# Substitutions in a nanobody against a YbjN domain protein

The target is a YbjN domain-containing protein from Bacillales.

Target sequence: MSNVERFKELLRQKEIYMNEGTNEDGSVFFRTEQKLKNGGSIGLVVAFSVEEHMVDVYGFDIAEITDPLKKESIHKLLNEINIDYRFNKFYMDNQGRISSSAALIFEDNFNPNVVFRLMVMALNTADEVYPKFMKVMWS

Starting nanobody, numbered sequentially along the chain: QVQLQESGGGLVQPGGSLRLSCAASGFIDSIESYRWYRQAPGEEREFVAFILAEANFINYADSVKGRFTISRDNGKNTLYLQMNSLKPEDTAVYFCVAELYDGSESWGQGTQVTVSS

Here is the predicted structure of the unmutated complex.
């Protein structure tokens, strides 16, 4: 069984739905949109490399920073968050959208539960930090 | 090892609301996820809603999306299903289910919801 197939089987066993897609190079990704408990939403993506040895876990569009006067304060907050949370990197893109990423490398030891738990951590961390972004935006 | 007890079912008019509760007891830390299912007489059991025990990861059946809300209160070890804009086709016995990390399931006894026009 391929690593993608092992992850699909785990999702099926857990009765979890994620949209499956493929890129032009044949690499596979899975996505779902979730509402955060503390406000906002997140686009969760699990993306496999073509060779299926690398897996990226993204939390897209957790917040959007619309006030250019807040950008410096948001950069400081991002640094504090990235110090405090081991498993996810948080960043702001050129359009002011806050997202997170994490990456895993597997040689011959792929474990779909590890990918799943990292996805759950991404969701929980986004939920925890969302109010911090809102506080800066409204301060 | 995990016991589930549902409440909150009853008779409502179309367009009405009900809130189902499901109290969990026993080895709560062994629960990975919660689900609501429903079953009308003579029909197969139908998935309604899903929530992870540790995260706000939620799925709904298309037939209830926008009308039903699953939630949990970890302080009370209680799962909820808020049902709004109820329709006669929502009439069923509603079951809460806990899936444990070992793959086993615990089921509640079910609570009857009747939506009569």

All structures and outcomes here come from computational prediction, not measurement.

## Round 1: aspartate in place of Asn56

Problem: In the starting nanobody, our first reference, CDR2 residue Asn56 hydrogen-bonds to the target's Lys35 backbone and rests against its Lys37. Will an acid serve?

Solution: Predicted binding is reduced, with no reliable placement of the nanobody. Aspartate cannot donate a hydrogen bond, which the backbone contact may require.

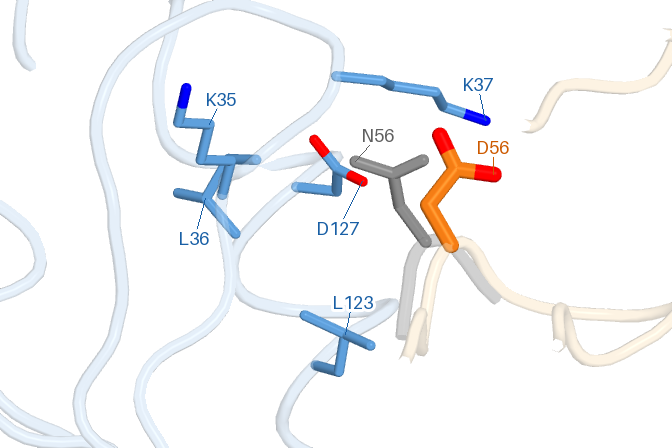
Aspartate (orange) in place of Asn56 (gray), with target Lys35, Lys37 and Asp127 (blue). These views use one predicted model apiece and draw its polar contacts as dashes; the discussion ignores those that don't recur across predictions.

## Round 2: isoleucine in place of Leu52

Problem: Leu52 in CDR2 lies against Phe116 and Val120 on a target helix. Can its isomer substitute?

Solution: The change is predicted to be very harmful, leaving the docking uncertain. Branching nearer the backbone probably fits this surface poorly.

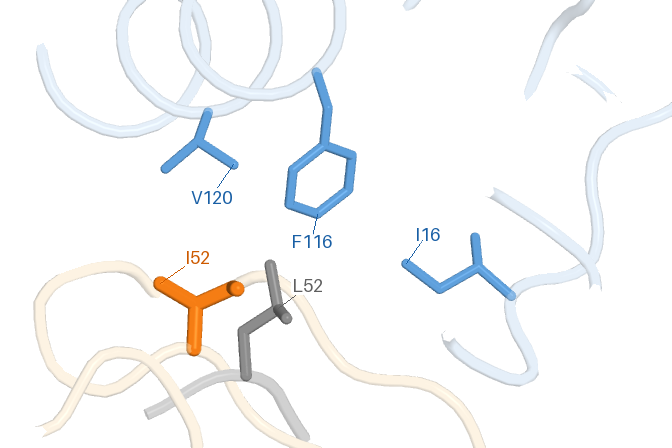
Isoleucine in place of Leu52, with target Phe116 and Val120.

## Round 3: serine in place of Glu32

Problem: Glu32 in CDR1 forms a salt bridge with target Lys14. How does a small, neutral residue fare?

Solution: It ranks far lower, and no dependable complex emerges. Losing the charge pair is the likely cause.

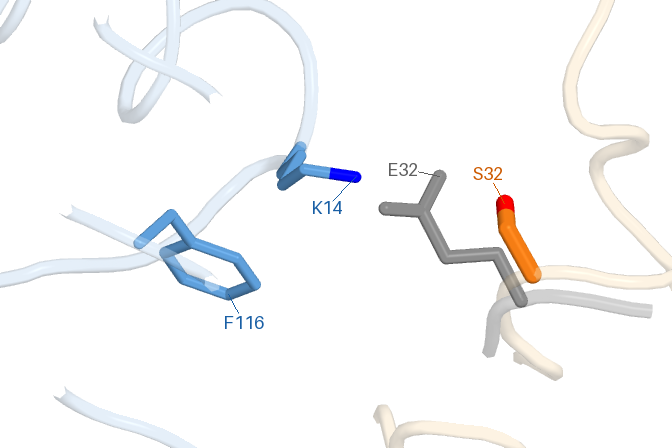
Serine in place of Glu32, with target Lys14 and Phe116.

## Round 4: tryptophan in place of Tyr101

Problem: Tyr101 in CDR3 only grazes target Arg117. What does a larger ring do?

Solution: The variant is predicted to bind more weakly. Its position is unresolved, and so marginal a contact does not explain the loss.

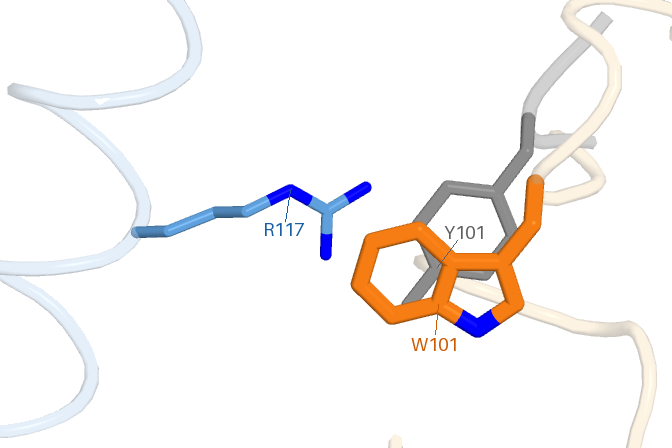
Tryptophan in place of Tyr101, with target Arg117.

## Round 5: tyrosine in place of Phe57, glycine in place of Ile58, tryptophan in place of Tyr101

Problem: In CDR2, Phe57 nestles among target Ile16, Thr32, Gln34, Leu44, Met119 and Leu123, while Ile58's backbone hydrogen-bonds to target Gln34. Tyr101 skims target Arg117. What happens when all three change?

Solution: Predicted binding is sharply reduced, without a trustworthy structure. Tryptophan was already unfavorable alone; the added hydroxyl and glycine's flexibility may compound that.

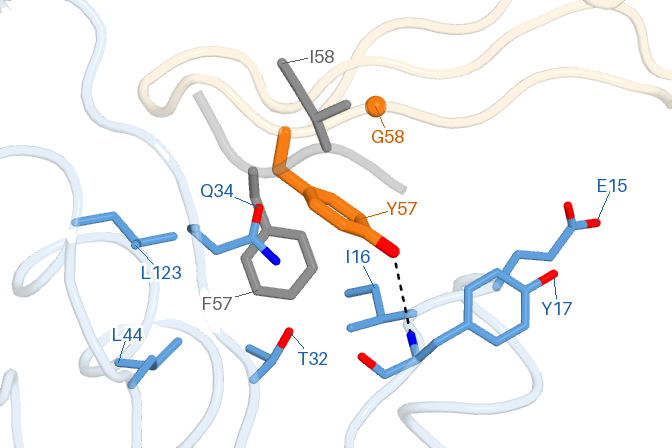
Tyrosine and glycine in place of Phe57 and Ile58, with target Ile16, Gln34 and Leu123.

## Round 6: histidine in place of Glu54, isoleucine in place of Ala55, threonine in place of Ile58

Problem: The backbones of CDR2's Glu54 and Ile58 hydrogen-bond to target Asn124 and Gln34, respectively. Ala55 brushes target Val120, Leu123 and Asn124. How does this combination rank?

Solution: It ranks far lower, with no settled binding mode. Isoleucine might crowd the target helix, but the substitutions cannot be judged separately.

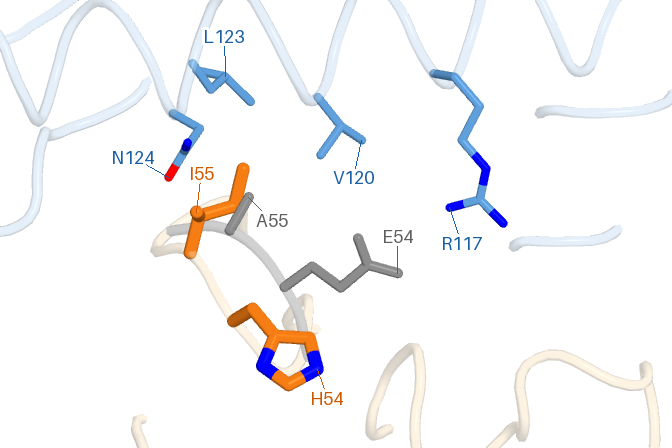
Histidine and isoleucine in place of Glu54 and Ala55, with target Val120, Leu123 and Asn124.

## Round 7: leucine in place of Asn59

Problem: Asn59 in CDR2 hydrogen-bonds to the backbone of target Tyr17. Can a nonpolar side chain stand in?

Solution: The substitution is predicted to be harmless, though it is not kept. Leucine packs against target Ile16, perhaps offsetting the lost bond.

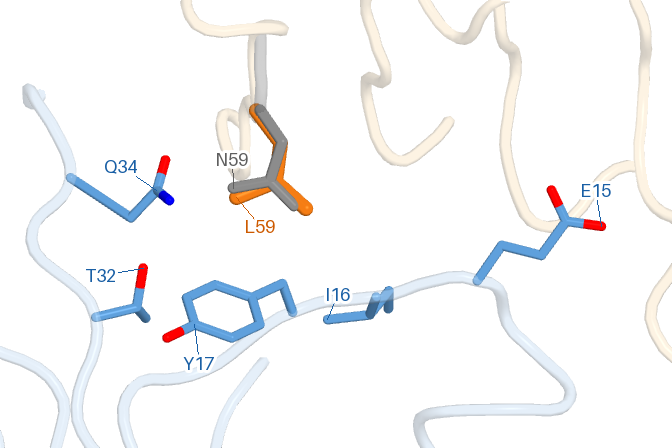
Leucine in place of Asn59, with target Ile16 and Tyr17.

## Round 8: tyrosine in place of Leu52

Problem: Nanobody Leu52 contacts target Phe116 and Val120. Does an aromatic ring suit that patch?

Solution: Tyrosine is predicted to destabilize the complex greatly. No convincing arrangement appears, plausibly because the ring is too bulky.

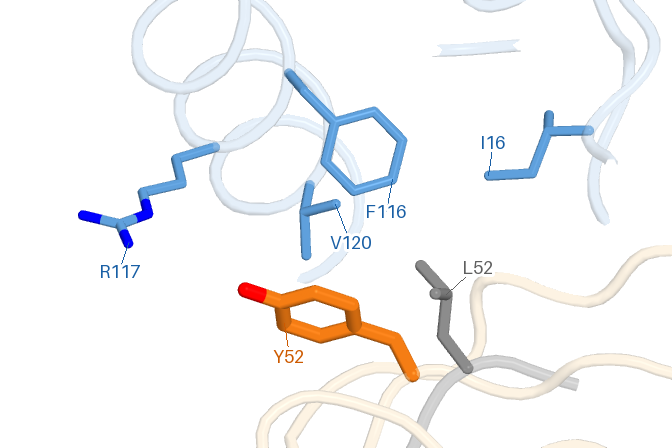
Tyrosine in place of Leu52, with target Phe116 and Val120.

## Round 9: tyrosine in place of Phe57

Problem: Nanobody Phe57 occupies the largely nonpolar pocket around target Ile16 and Leu123. What does adding only a hydroxyl do?

Solution: The variant ranks far lower and cannot be placed reliably. The pocket may lack room or a polar partner for the hydroxyl.

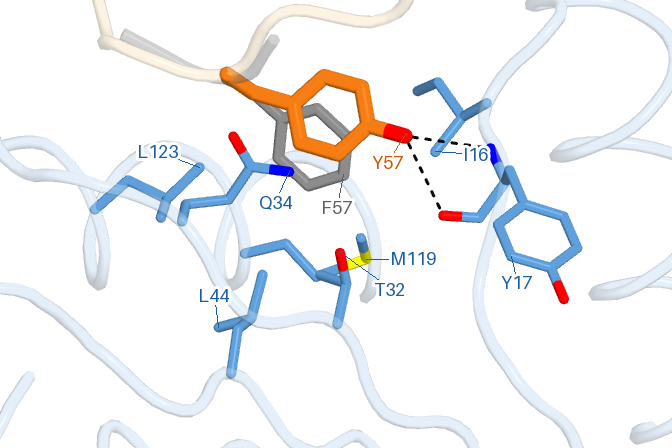
Tyrosine in place of Phe57, with target Ile16, Leu44, Met119 and Leu123.

## Round 10: leucine in place of Phe57

Problem: Nanobody Phe57 also reaches target Thr32, Gln34, Leu44 and Met119 in that pocket. How does a smaller hydrophobic residue compare?

Solution: Predicted binding is improved, and this becomes the reference. Leucine retains only target Ile16 and Leu123, and nanobody Asn56 stops packing against target Lys37. Fewer contacts do not explain a gain; leucine may simply fit with less strain.

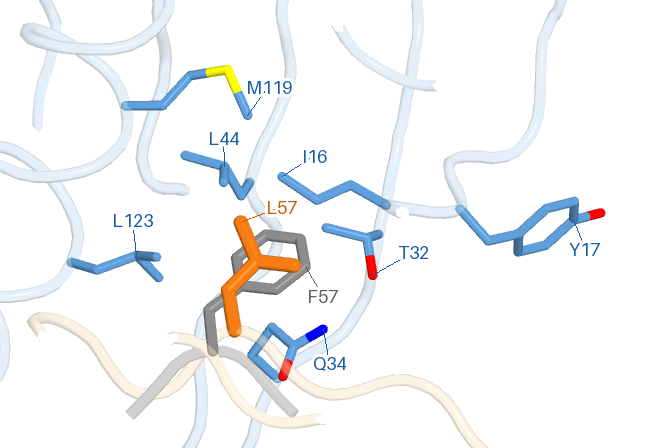
Leucine in place of Phe57, with target Ile16, Leu44, Met119 and Leu123.

## Round 11: isoleucine in place of Leu52

Problem: With Leu57 present, nanobody Leu52 leans on target Phe116. How does isoleucine fare in this setting?

Solution: Again it is predicted to be very harmful, with uncertain docking. The position seems to depend on leucine's shape.

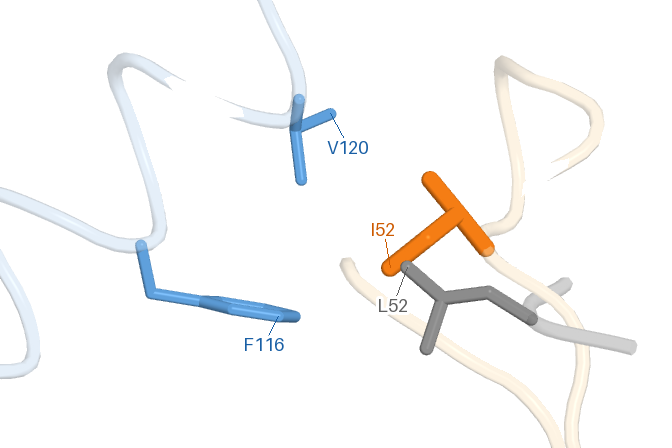
Isoleucine in place of Leu52, with target Phe116 and Val120.

## Round 12: tryptophan in place of Glu32, serine in place of both Asn56 and Ile58

Problem: Nanobody Glu32 pairs with target Lys14, Asn56 bonds to the target's Lys35 backbone, and Ile58's backbone to target Gln34. What follows from replacing them together?

Solution: The design ranks far lower and lacks a clear orientation. Losing the salt bridge probably contributes, as round 3 suggests.

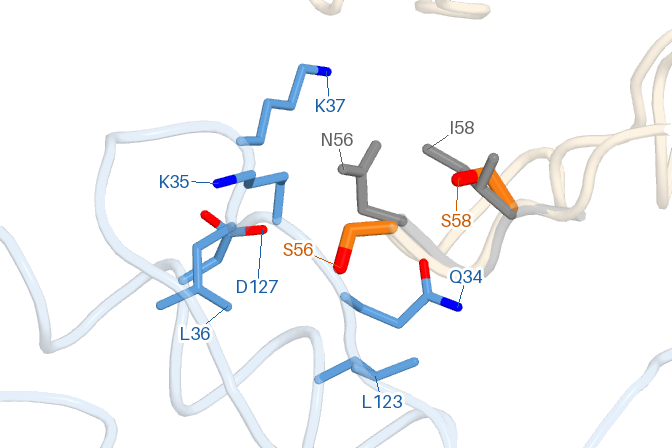
Serines in place of Asn56 and Ile58, overlaid on the reference's pose, with target Gln34, Lys35 and Lys37.

## Round 13: glutamine in place of Glu99

Problem: Glu99 in CDR3 has no consistent target contact. Does removing its charge matter?

Solution: The variant is predicted to bind more tightly and becomes the reference. Gln99 hydrogen-bonds to the backbone of target Gln13, while nanobody Asn59 loses its contacts with target Ile16 and Tyr17. The new bond may help, as may less repulsion from target Glu15.

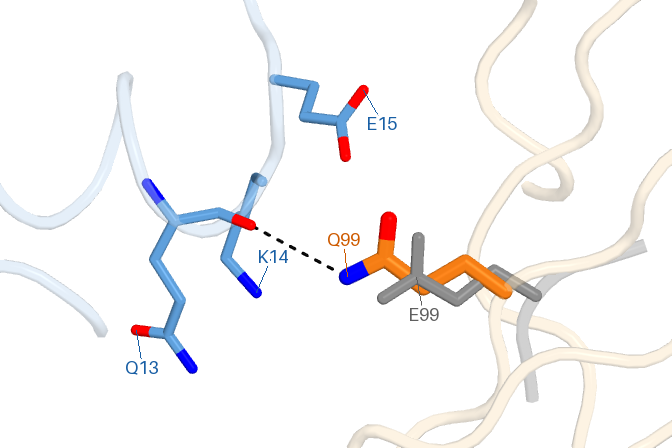
Glutamine in place of Glu99, with target Gln13, Lys14 and Glu15.

## Round 14: aspartate in place of Glu54

Problem: Nanobody Glu54 now has a salt bridge to target Arg117, packing against target Val120, and its backbone bond to target Asn124. Is a shorter acid equivalent?

Solution: Predicted binding is reduced. Both polar contacts survive, but neither Asp54 nor Ala55 packs against target Val120, and nanobody Phe50 loses contact with target Glu15. Glutamate's length apparently supports packing.

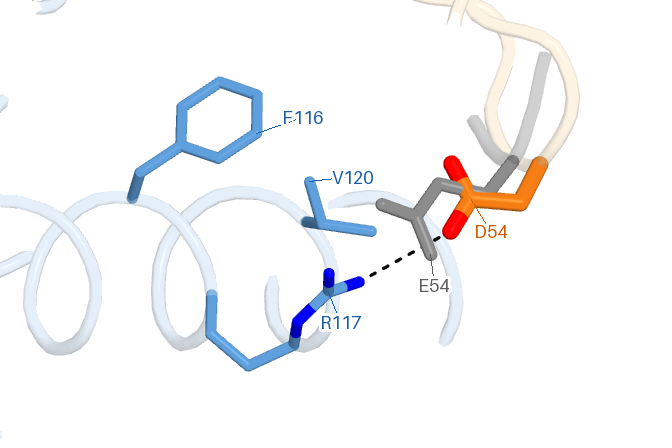
Aspartate in place of Glu54, with target Arg117 and Val120.

## Round 15: aspartate in place of Gly103

Problem: Gly103 in CDR3 makes no lasting contact with the target. What does a charge do here?

Solution: Predicted binding is essentially unchanged, and the reference stays. Aspartate finds no partner either, which likely explains this.

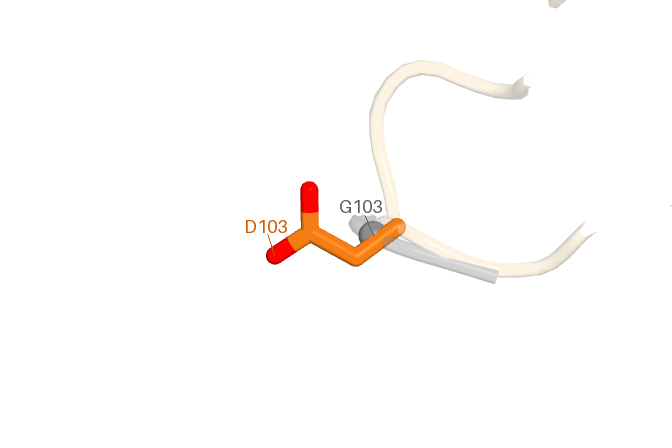
Aspartate in place of Gly103, with no target residue near enough to draw.

## Round 16: glycine in place of Asn56

Problem: Nanobody Asn56 bonds to the target's Lys35 backbone and again touches its Lys37. What if the side chain goes?

Solution: Removal is predicted to destabilize the complex severely, leaving no credible placement. Lost amide contacts and a looser loop could both contribute.

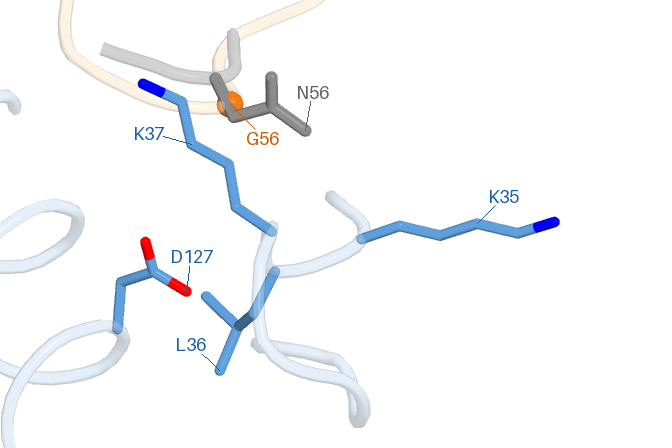
Glycine in place of Asn56, with target Lys35 and Lys37.

## Round 17: glutamine in place of Glu32, Glu54 and Ala55

Problem: Nanobody Glu32 and Glu54 pair with target Lys14 and Arg117, and Ala55 sits against target Val120 and Leu123. How do three amides compare?

Solution: They rank far lower, and the binding geometry is unclear. Removing both salt bridges is a plausible cause, though crowding at position 55 is also possible.

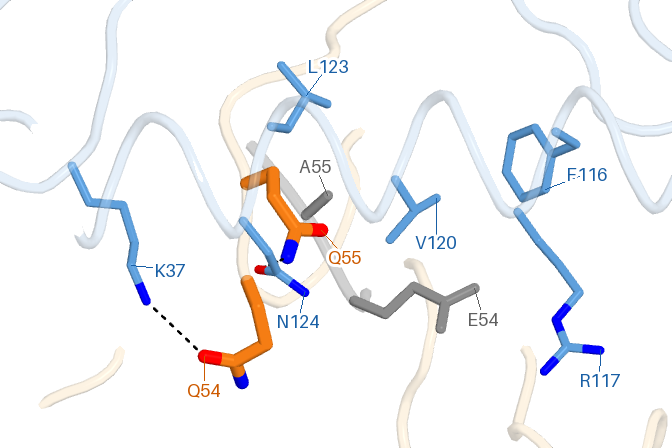
Glutamines in place of Glu54 and Ala55, with target Arg117, Val120 and Leu123.

## Round 18: threonine in place of Ile28, asparagine in place of Arg35, glutamine in place of Asn56

Problem: In CDR1, Ile28 has no regular target contact, while Arg35 forms a salt bridge with target Glu15. Asn56 engages target Lys35 and Lys37. What is the net effect?

Solution: Together the substitutions are predicted to be helpful, and all are kept. Thr28 stays uninvolved, Asn35 hydrogen-bonds to target Glu15, and Gln56 preserves asparagine's contacts. Nanobody Asn59 regains its bond to target Tyr17, and Gln99 trades its bond to target Gln13 for packing against target Glu15. No single substitution can be credited.

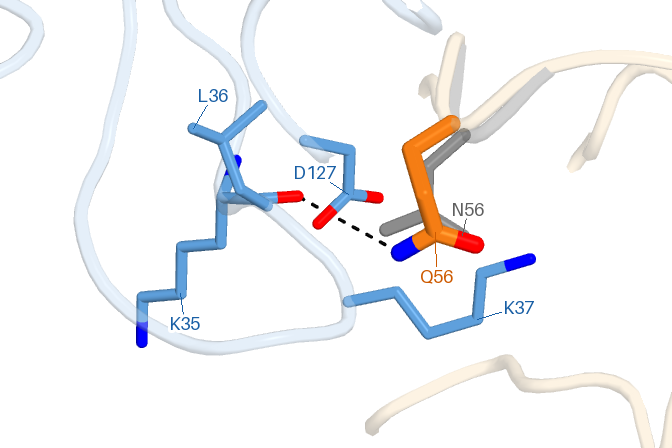
Glutamine in place of Asn56, with target Lys35 and Lys37.

## The final design and what this target wants

The best design carries the substitutions of rounds 10, 13 and 18 and ranks far higher than the start.

Final sequence: QVQLQESGGGLVQPGGSLRLSCAASGFTDSIESYNWYRQAPGEEREFVAFILAEAQLINYADSVKGRFTISRDNGKNTLYLQMNSLKPEDTAVYFCVAQLYDGSESWGQGTQVTVSS

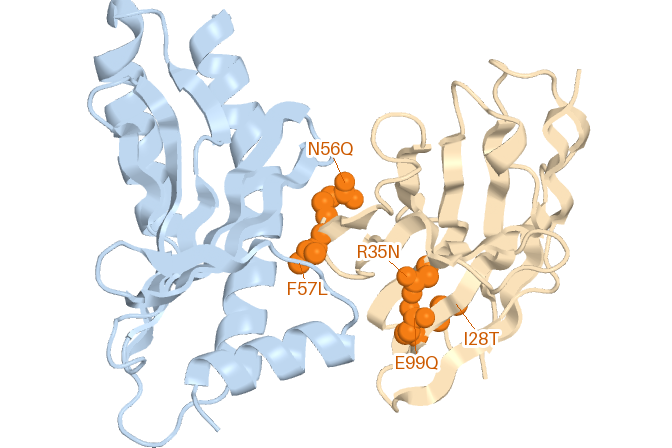
The final complex, with the target pale blue, the nanobody pale orange and the changed side chains as orange spheres.

The predictions favor an interface centered on CDR2, with leucine at nanobody position 52 against target Phe116 and another at 57 against target Ile16 and Leu123. Shape appears to matter as much as hydrophobicity: avoid isoleucine or tyrosine at 52, and tyrosine at 57.

Around this core, they favor glutamates at nanobody positions 32 and 54, facing target Lys14 and Arg117, and an amide at 56 for the target's Lys35 backbone. Avoid serine at 32, the shorter acid at 54, and aspartate or glycine at 56. Nanobody Ala55 and Ile58 are prudent to keep, although they change only in combinations.

Near target Glu15, the predictions prefer neutral glutamine to glutamate at nanobody position 99, and the salt bridge from position 35 appears dispensable, at least in the final combination. Nanobody positions 59 and 103 each tolerate the one substitution tried.